Nanobody Design Against Csm2

The target is the CRISPR system Cms protein Csm2, from Pseudomonadota.

Target sequence: MSYSNTNTSSSPVEWTVTLKLDPPLAGDLFSTQAERAARKCRSSKTENKSTQIRRFYDELVLWHEQVKTAPDPKAKFREIEPYLQMLRAKAAYARARKLIDENFRVLVNALLDGIKDPASLENGKLFFEAFLGFRKFLEMNEK

Starting nanobody, numbered sequentially along the chain like the target: EVQLVESGGGVVQPGGSLRLSCVASRIIFSLRFMAWYRQTPGNQRDWLATILPSGRTGYADSVKGRFTVSRDNAKNTVYLQMNSLRPEDTALYYCRDLVRDYWGQGTLVTVSS

The predicted pose of the binder on its target:
Amino acid sequence: MSYSNTNTSSSPVEWTVTLKLDPPLAGDLFSTQAERAARKCRSSKTENKSTQIRRFYDELVLWHEQVKTAPDPKAKFREIEPYLQMLRAKAAYARARKLIDENFRVLVNALLDGIKDPASLENGKLFFEAFLGFRKFLEMNEK
Amino acid sequence: EVQLVESGGGVVQPGGSLRLSCVASRIIFSLRFMAWYRQTPGNQRDWLATILPSGRTGYADSVKGRFTVSRDNAKNTVYLQMNSLRPEDTALYYCRDLVRDYWGQGTLVTVSS
């Protein structure tokens, strides 16, 4: 063994992010913060393709709609929260298969950390929408 | 459900102008990333312009300087002002919600002498 194999955690995430999704919201949550996240999570040839990213968004929308339309949104949120949190496992699986990069996995976890009730679920959905919009804009207007 | 309805297309002479409108039925239109595309028969839809929630814009080289995208959040409407129209601008014009990937049915613009 030797010399060169001091393993220094060659793949740790260098980007960290915390999303405050409960009011009061930062004025730049859906602007500067979402654009920064989009720059960190750009598509490559193999990772973070739009179809992969959209799967996470579509599931978030489904949970949001169930909560939003329920007679008692708070009760519905508590009912569905464990299943919403399964997105963490889905992100870990997608990362293991190199369908998403580590930055996007970190973003999914940060989003889920911030979602604690119906209001923060809606803000999480809106953040994700801004994130997708900036990804698309960057794709069309920057290289 | 989300609906995008384009209007304002028509027949115009070369050098003329048209303003297209796209009305959206959305709860939070002010947060939407909206874009205009056009399509000629047998071809893919070509991106023309994007407008961000902030009002920041981006344009394809083929229309830069001639087309201007704008939005009126109070009316849930995005506009495409088209000036100095050319025969090659003849196409079916679509608006699109970039994030939700919804498209209108399109409005036809014909530029002919």
């Amino acid at each position: 063994m030797s010399y060169s194999n001091t393993n220094t955690s060659s793949s740790p995430v260098e980007w960290t992010v915390t999303l405050k999704l409960d009011p009061p919201l930062a004025g730049d949550l859906f602007s500067t913060q979402a654009e920064r996240a989009a720059r960190k999570c750009r598509s490559s040839k193999t990772e973070n393709k739009s179809t992969q990213i959209r799967r996470f968004y579509d599931e978030l929308v489904l949970w949001h709609e169930q909560v939003k339309t329920a007679p008692d949104p708070k009760a519905k949120f508590r009912e569905i929260e464990p299943y919403l949190q399964m997105l963490r496992a889905k992100a870990a699986y997608a990362r293991a298969r190199k369908l998403i990069d580590e930055n996007f996995r970190v973003l999914v976890n940060a989003l889920l950390d911030g979602i604690k009730d119906p209001a923060s679920l809606e803000n999480g959905k809106l953040f994700f929408e801004a994130f997708l919009g900036f990804r698309k804009f960057l794709e069309m207007n920057e290289k | 459900e989300v609906q995008l309805v384009e209007s304002g297309g028509g027949v115009v002479q070369p050098g003329g102008s048209l303003r297209l409108s796209c009305v959206a039925s959305r709860i939070i239109f002010s947060l939407r990333f909206m874009a205009w595309y056009r399509q000629t028969p047998g071809n893919q839809r070509d991106w023309l312009a994007t407008i961000l929630p902030s009002g920041r814009t981006g344009y394809a080289d083929s229309v830069k300087g001639r087309f201007t995208v704008s939005r009126d959040n109070a009316k849930n409407t995005v506009y495409l002002q088209m000036n100095s129209l050319r025969p090659e601008d003849t196409a079916l014009y679509y608006c699109r919600d970039l994030v939700r990937d919804y498209w209108g049915q399109g409005t036809l613009v014909t530029v002919s002498s």

All structures and binding outcomes here come from computation, and none is measured.

1. Q: Does Leu52Tyr + Arg56Leu give the starting binder better affinity? A: No, predicted affinity is far poorer, and the start remains the working design. In its CDR2 loop, Leu52 rests against the target's Phe134 and Phe137, while Arg56 forms a salt bridge with the target's Glu35. The variant has no reliable modelled pose. Tyrosine may crowd the aromatic pair, and leucine cannot form the bridge, so either change could be responsible.

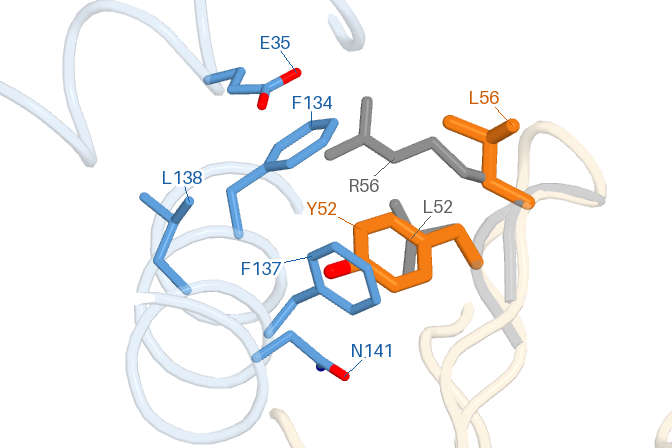
Leu52Tyr + Arg56Leu laid onto the earlier pose near target Glu35, Phe134 and Phe137, with old side chains gray, new ones orange and target residues blue. Here and below, any dashes link polar atoms that lie close in one sampled model; the description keeps to bonds found in a majority of the models.

2. Q: How does Leu52Val + Arg100Leu compare with the working design? A: It is predicted to outperform it, and both changes are carried forward. The smaller Val52 still reaches the target's Phe134 and Phe137. In CDR3, Arg100 pairs with target Glu129 but sits near the positive Lys125; Leu100 gives up both the attraction and the repulsion, only grazing target Arg54, Tyr57 and Glu129. The binder's Leu31 also gains contact with target Phe30. Relief of repulsion may help, though neither change is tested alone.

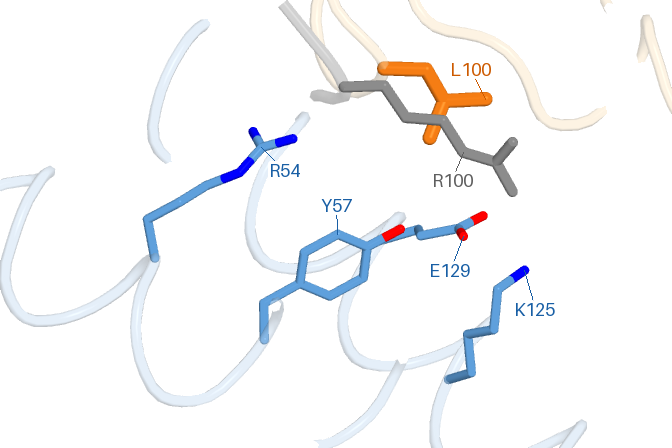
Arg100Leu beside target Arg54, Tyr57, Lys125 and Glu129.

3. Q: What happens to binding when the binder carries Phe33Leu + Val99Ala? A: Predicted binding deteriorates sharply. Phe33, in CDR1, lies across the target's Ala130, Gly133 and Phe134, and leucine loses Ala130. At CDR3 position 99, alanine keeps valine's backbone hydrogen bond to target Arg54 and its contact with Glu129, but loses Leu132. Both smaller side chains seem to leave helix surface uncovered.

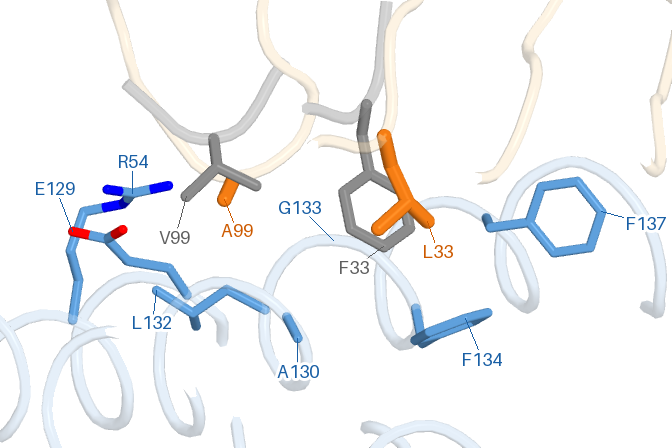
Phe33Leu + Val99Ala with target Arg54, Glu129, Ala130, Leu132, Gly133 and Phe134.

4. Q: Is Phe33Tyr + Leu98Thr positive, negative or null for affinity? A: Strongly negative, by prediction, and the variant cannot be placed with confidence. Tyrosine adds a hydroxyl to a ring that sits against nonpolar target surface. Threonine is shorter and more polar than Leu98, the CDR3 residue lying along the target's Lys136 and Met140. Either could spoil a close hydrophobic fit.

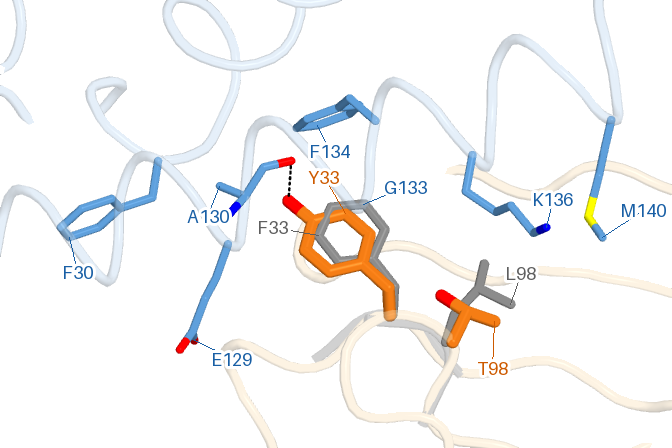
Phe33Tyr + Leu98Thr near target Ala130, Gly133, Phe134, Lys136 and Met140.

5. Q: Does Arg56Gln + Gly58Pro make the binder stickier? A: No, it is predicted to be far less sticky, with no trustworthy pose. Neutral glutamine cannot replace the salt bridge to target Glu35. Gly58, in CDR2, only brushes target Phe137 and Asn141, but proline restricts the backbone and might distort this part of the binder.

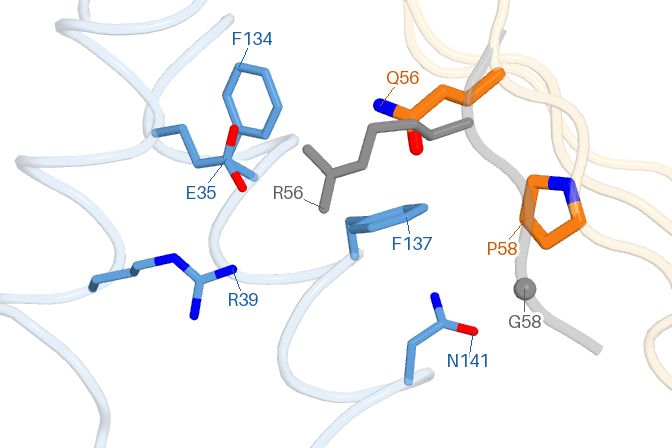
Arg56Gln + Gly58Pro near target Glu35, Arg39, Phe137 and Asn141.

6. Q: Does Phe33Leu + Leu100Phe give better affinity than the working design has? A: No, computed affinity is far poorer. Leucine again removes the ring covering target Ala130, Gly133 and Phe134, while phenylalanine adds bulk where Leu100 lightly meets target Arg54, Tyr57 and Glu129. No dependable pose emerges to show which matters more, though Phe33Leu is shared with the unfavorable design 3.

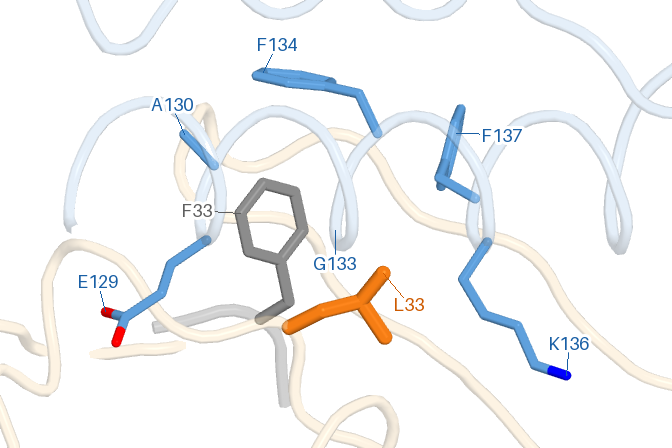
Phe33Leu near target Ala130, Gly133 and Phe134.

7. Q: How does Val52Gln + Leu98Tyr compare in affinity? A: It is predicted to fall far short of the working design. Gln52 still meets target Phe134 and Phe137, but brings a polar amide to those rings. Tyr98 keeps contact with target Lys136, adds a backbone hydrogen bond to it, and trades Met140 for Phe137. Elsewhere, binder Ile28 and Leu100 settle against target Leu126 and Tyr57, respectively, while binder Phe33 loses Ala130 and Val99 loses Glu129. The interface appears to shift, and the new contacts seem not to repay the losses.

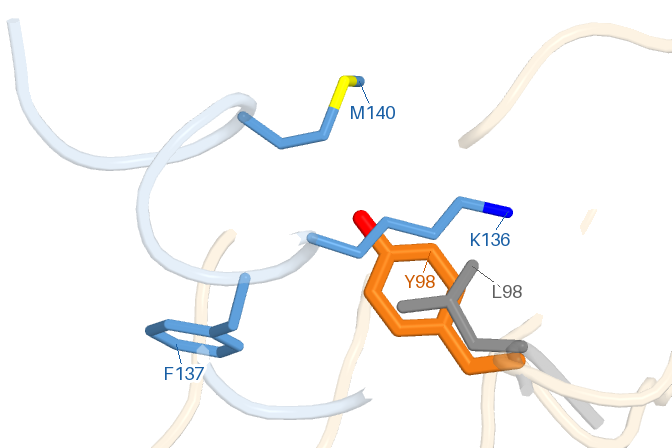
Leu98Tyr beside target Lys136, Phe137 and Met140.

8. Q: What happens to binding with Arg56Leu + Gly58Ser? A: Modelled binding deteriorates greatly. Ser58 rests against target Phe137 and hydrogen-bonds to Asn141, which looks useful. But Leu56 finds no lasting partner in place of target Glu35, and binder Val52 slips off target Phe134. The lost salt bridge and packing plausibly outweigh what serine adds.

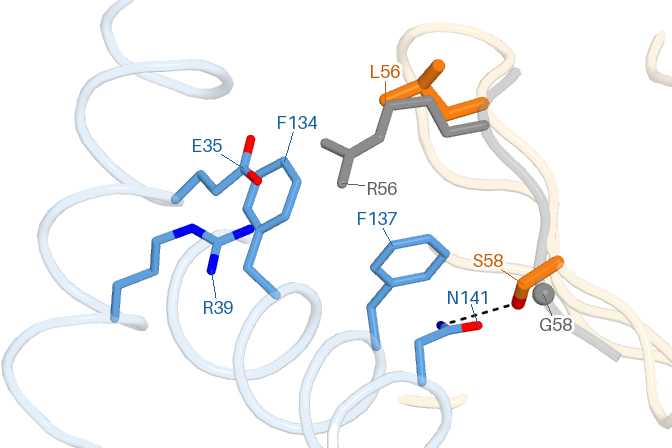
Arg56Leu + Gly58Ser with target Glu35, Phe134, Phe137 and Asn141.

9. Q: Would you rate Arg56His + Leu98Gly as positive, negative or null? A: Heavily negative, according to the prediction, which leaves the binder's placement uncertain. Histidine is shorter than arginine and mostly uncharged at neutral pH, so it is a poor partner for target Glu35. Glycine removes the whole side chain that covers target Lys136 and Met140. Two separate footholds are probably weakened together.

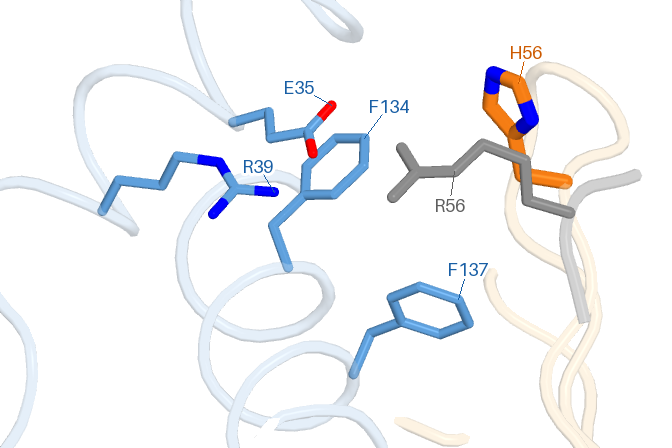
Arg56His near target Glu35, Arg39, Phe134 and Phe137.

10. Q: Does Phe33Gly + Thr50Trp make the binder stickier? A: No, it is expected to be much less sticky, and no convincing complex is modelled. Glycine strips away the ring lying over target Gly133 and its neighbors. Tryptophan puts a large ring where the compact CDR2 residue Thr50 meets target Phe137. A gap in one place and crowding in another could both contribute.

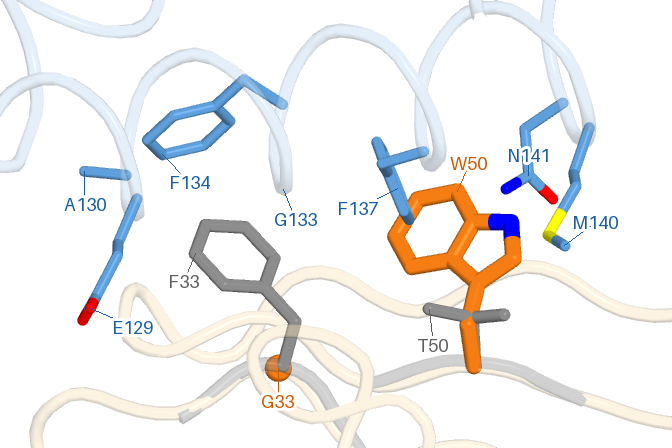
Phe33Gly + Thr50Trp laid onto the earlier pose near target Ala130, Gly133, Phe134 and Phe137.

11. Q: Does Arg56Lys + Gly58Val improve on the working design's affinity? A: No, predicted affinity is poorer. Lys56 keeps the salt bridge to target Glu35 without arginine's close approach to the positive Arg39. Val58 nestles against target Phe137, Met140 and Asn141, and binder Thr50 gains Met140. These contacts look favorable and do not explain the decline, although keeping the bridge may limit it.

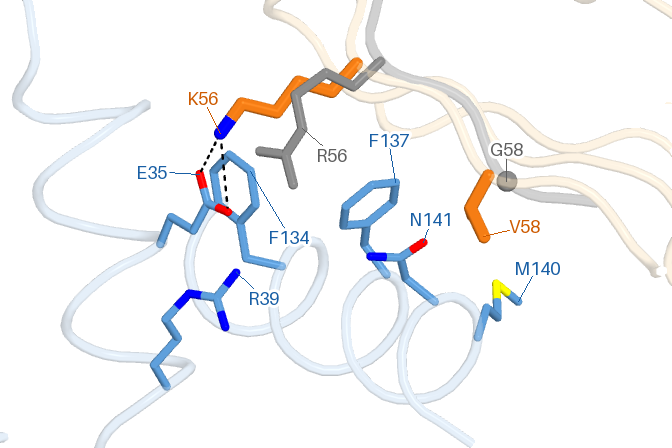
Arg56Lys + Gly58Val with target Glu35, Arg39, Phe137, Met140 and Asn141.

12. Q: How does Arg56Tyr + Thr57Asp compare with the working design? A: It falls short in predicted affinity. Tyr56 gives up the bridge to target Glu35 and leans on Phe137 instead. Its CDR2 neighbor at position 57 just skims target Phe137, whether threonine or aspartate. Aromatic contact may partly make up for the salt bridge, so charge may not be the only way for position 56 to contribute.

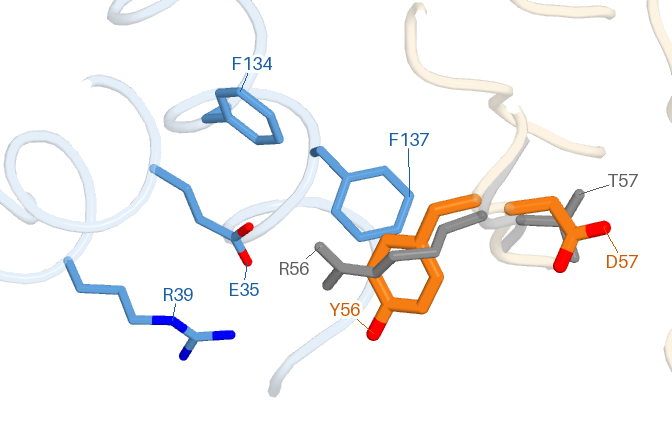
Arg56Tyr + Thr57Asp near target Glu35, Arg39 and Phe137.

13. Q: What happens to binding with Arg56Phe + Val99Gln? A: It deteriorates steeply in the prediction, and the pose is unresolved. Phenylalanine cannot pair with target Glu35, and glutamine puts a longer, polar side chain where Val99 fits against target Glu129 and Leu132. The similar tyrosine at 56 accompanies a smaller decline, which casts suspicion on Gln99 without isolating it.

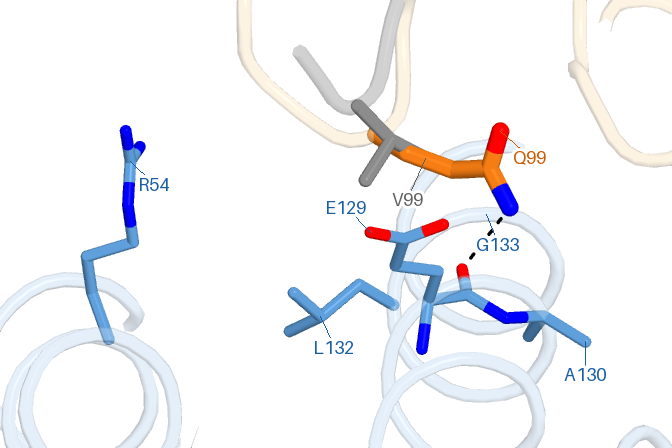
Val99Gln near target Arg54, Glu129 and Leu132.

14. Q: Is Phe33Asn + Val99Arg positive, negative or null for affinity? A: Very negative, as computed, with no credible pose. Asparagine offers a small polar group to the nonpolar target patch under Phe33. Arginine brings length and charge to Val99's site beside target Leu132. It could in principle pair with target Glu129, but nothing here shows that it does.

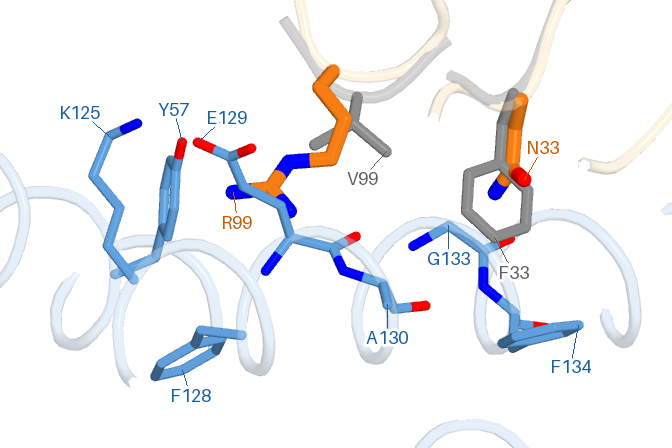
Phe33Asn + Val99Arg laid onto the earlier pose near target Lys125, Glu129, Ala130, Gly133 and Phe134.

15. Q: Does Phe33Leu + Val99Ser make the binder stickier? A: No, far less sticky by prediction. Leu33 keeps target Gly133 and Phe134 and picks up Phe137, but again loses Ala130. Ser99 stays against target Glu129 and hydrogen-bonds to its backbone, while losing Leu132 and the backbone bond to Arg54. Binder Leu100 settles more firmly against target Tyr57 and Glu129. Design 3 also loses Ala130 and Leu132, suggesting that covering them matters.

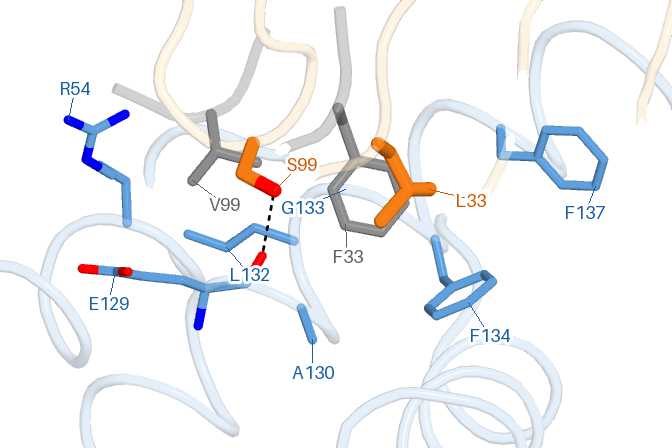
Phe33Leu + Val99Ser with target Arg54, Glu129, Ala130, Leu132, Gly133 and Phe134.

16. Q: Does Ile28Asn + Arg32Ser give the binder better affinity? A: Yes, predicted affinity is better, and this becomes the working design. Both positions are in CDR1. Arg32 bridges to target Glu129 in the starting binder, but in the design being changed neither it nor Ile28 holds a stable target contact. Ser32 makes none either, and Asn28 only grazes target Leu126. These contacts do not explain the gain; an indirect effect on loop shape is possible.

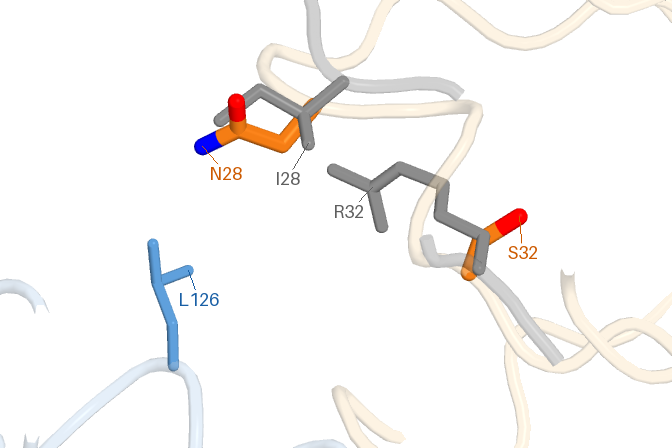
Ile28Asn + Arg32Ser with target Leu126.

17. Q: How does Thr50Ser + Arg56Asn compare with this working design? A: Its predicted affinity falls far short. Ser50 still meets target Phe137, though without threonine's methyl group. The short, neutral Asn56 loses the bridge to target Glu35 and makes only faint contact with Phe137. The bridge is the clearer loss, but serine may share the cost.

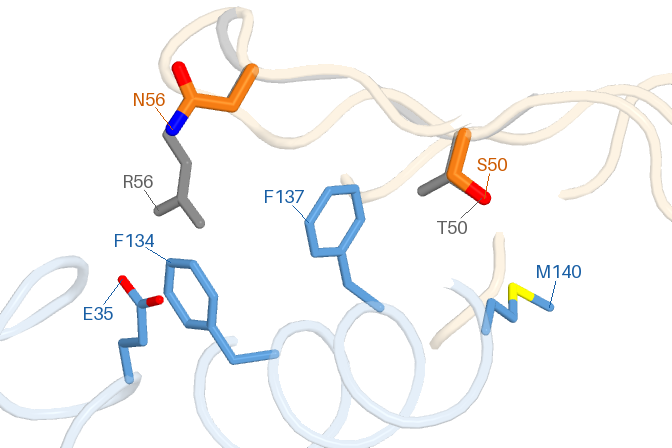
Thr50Ser + Arg56Asn near target Glu35, Phe134 and Phe137.

18. Q: What happens to binding with Thr50Trp + Leu98Gln? A: Computed binding deteriorates severely. Trp50 extends beyond target Phe137 to Met140 and Asn141, so the ring can be accommodated in this pose. Gln98, however, keeps only a slight hold on target Lys136 and Met140, where leucine sits firmly. Wider contact at 50 may fail to replace leucine's packing, or may itself disturb the fit.

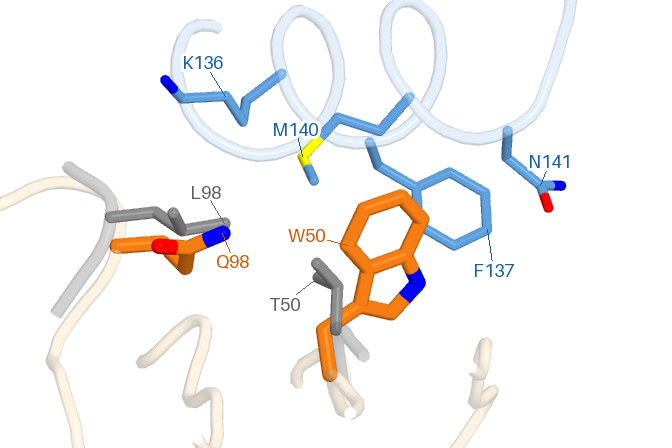
Thr50Trp + Leu98Gln with target Lys136, Phe137, Met140 and Asn141.

The best overall is design 16, carrying Ile28Asn + Arg32Ser + Leu52Val + Arg100Leu. It is predicted to bind far better than the start, and its interface is modelled with confidence.

Final sequence: EVQLVESGGGVVQPGGSLRLSCVASRINFSLSFMAWYRQTPGNQRDWLATIVPSGRTGYADSVKGRFTVSRDNAKNTVYLQMNSLRPEDTALYYCRDLVLDYWGQGTLVTVSS

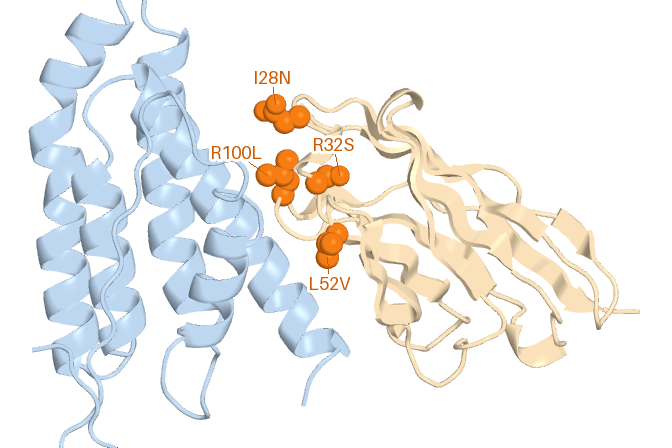
The whole final complex, with the target pale blue, the binder pale orange and side chains that differ from the start as orange spheres.

So what does Csm2 want from a binder? The predictions favor close, mostly hydrophobic coverage of its helical surface from Leu126 to Asn141. That means a phenylalanine ring at binder position 33 over target Ala130, Gly133 and Phe134, with compact Thr50 and Val52 against target Phe137. It means leucine at 98 along target Lys136 and Met140, and valine at 99 against target Glu129 and Leu132, its backbone bonded to Arg54. Binder Leu31, against target Phe30 and Leu126, and framework Trp47, against target Met140 and Asn141, extend this surface, though neither is varied.

Among polar contacts, the predictions favor keeping binder Arg56 paired with target Glu35, despite nearby Arg39. The final model also has binder Arg26 bridging to target Glu129 and a backbone hydrogen bond from binder Tyr59 to target Asn141. The starting arginines at 32 and 100 appear dispensable, with serine and leucine serving there.

The predictions argue against shrinking or adding polarity to binder positions 33, 98 and 99, removing the charge at 56, and adding bulk at 50, 52 or 58 for the sake of extra contact. Because every change comes with a partner, these preferences are inferences from paired changes.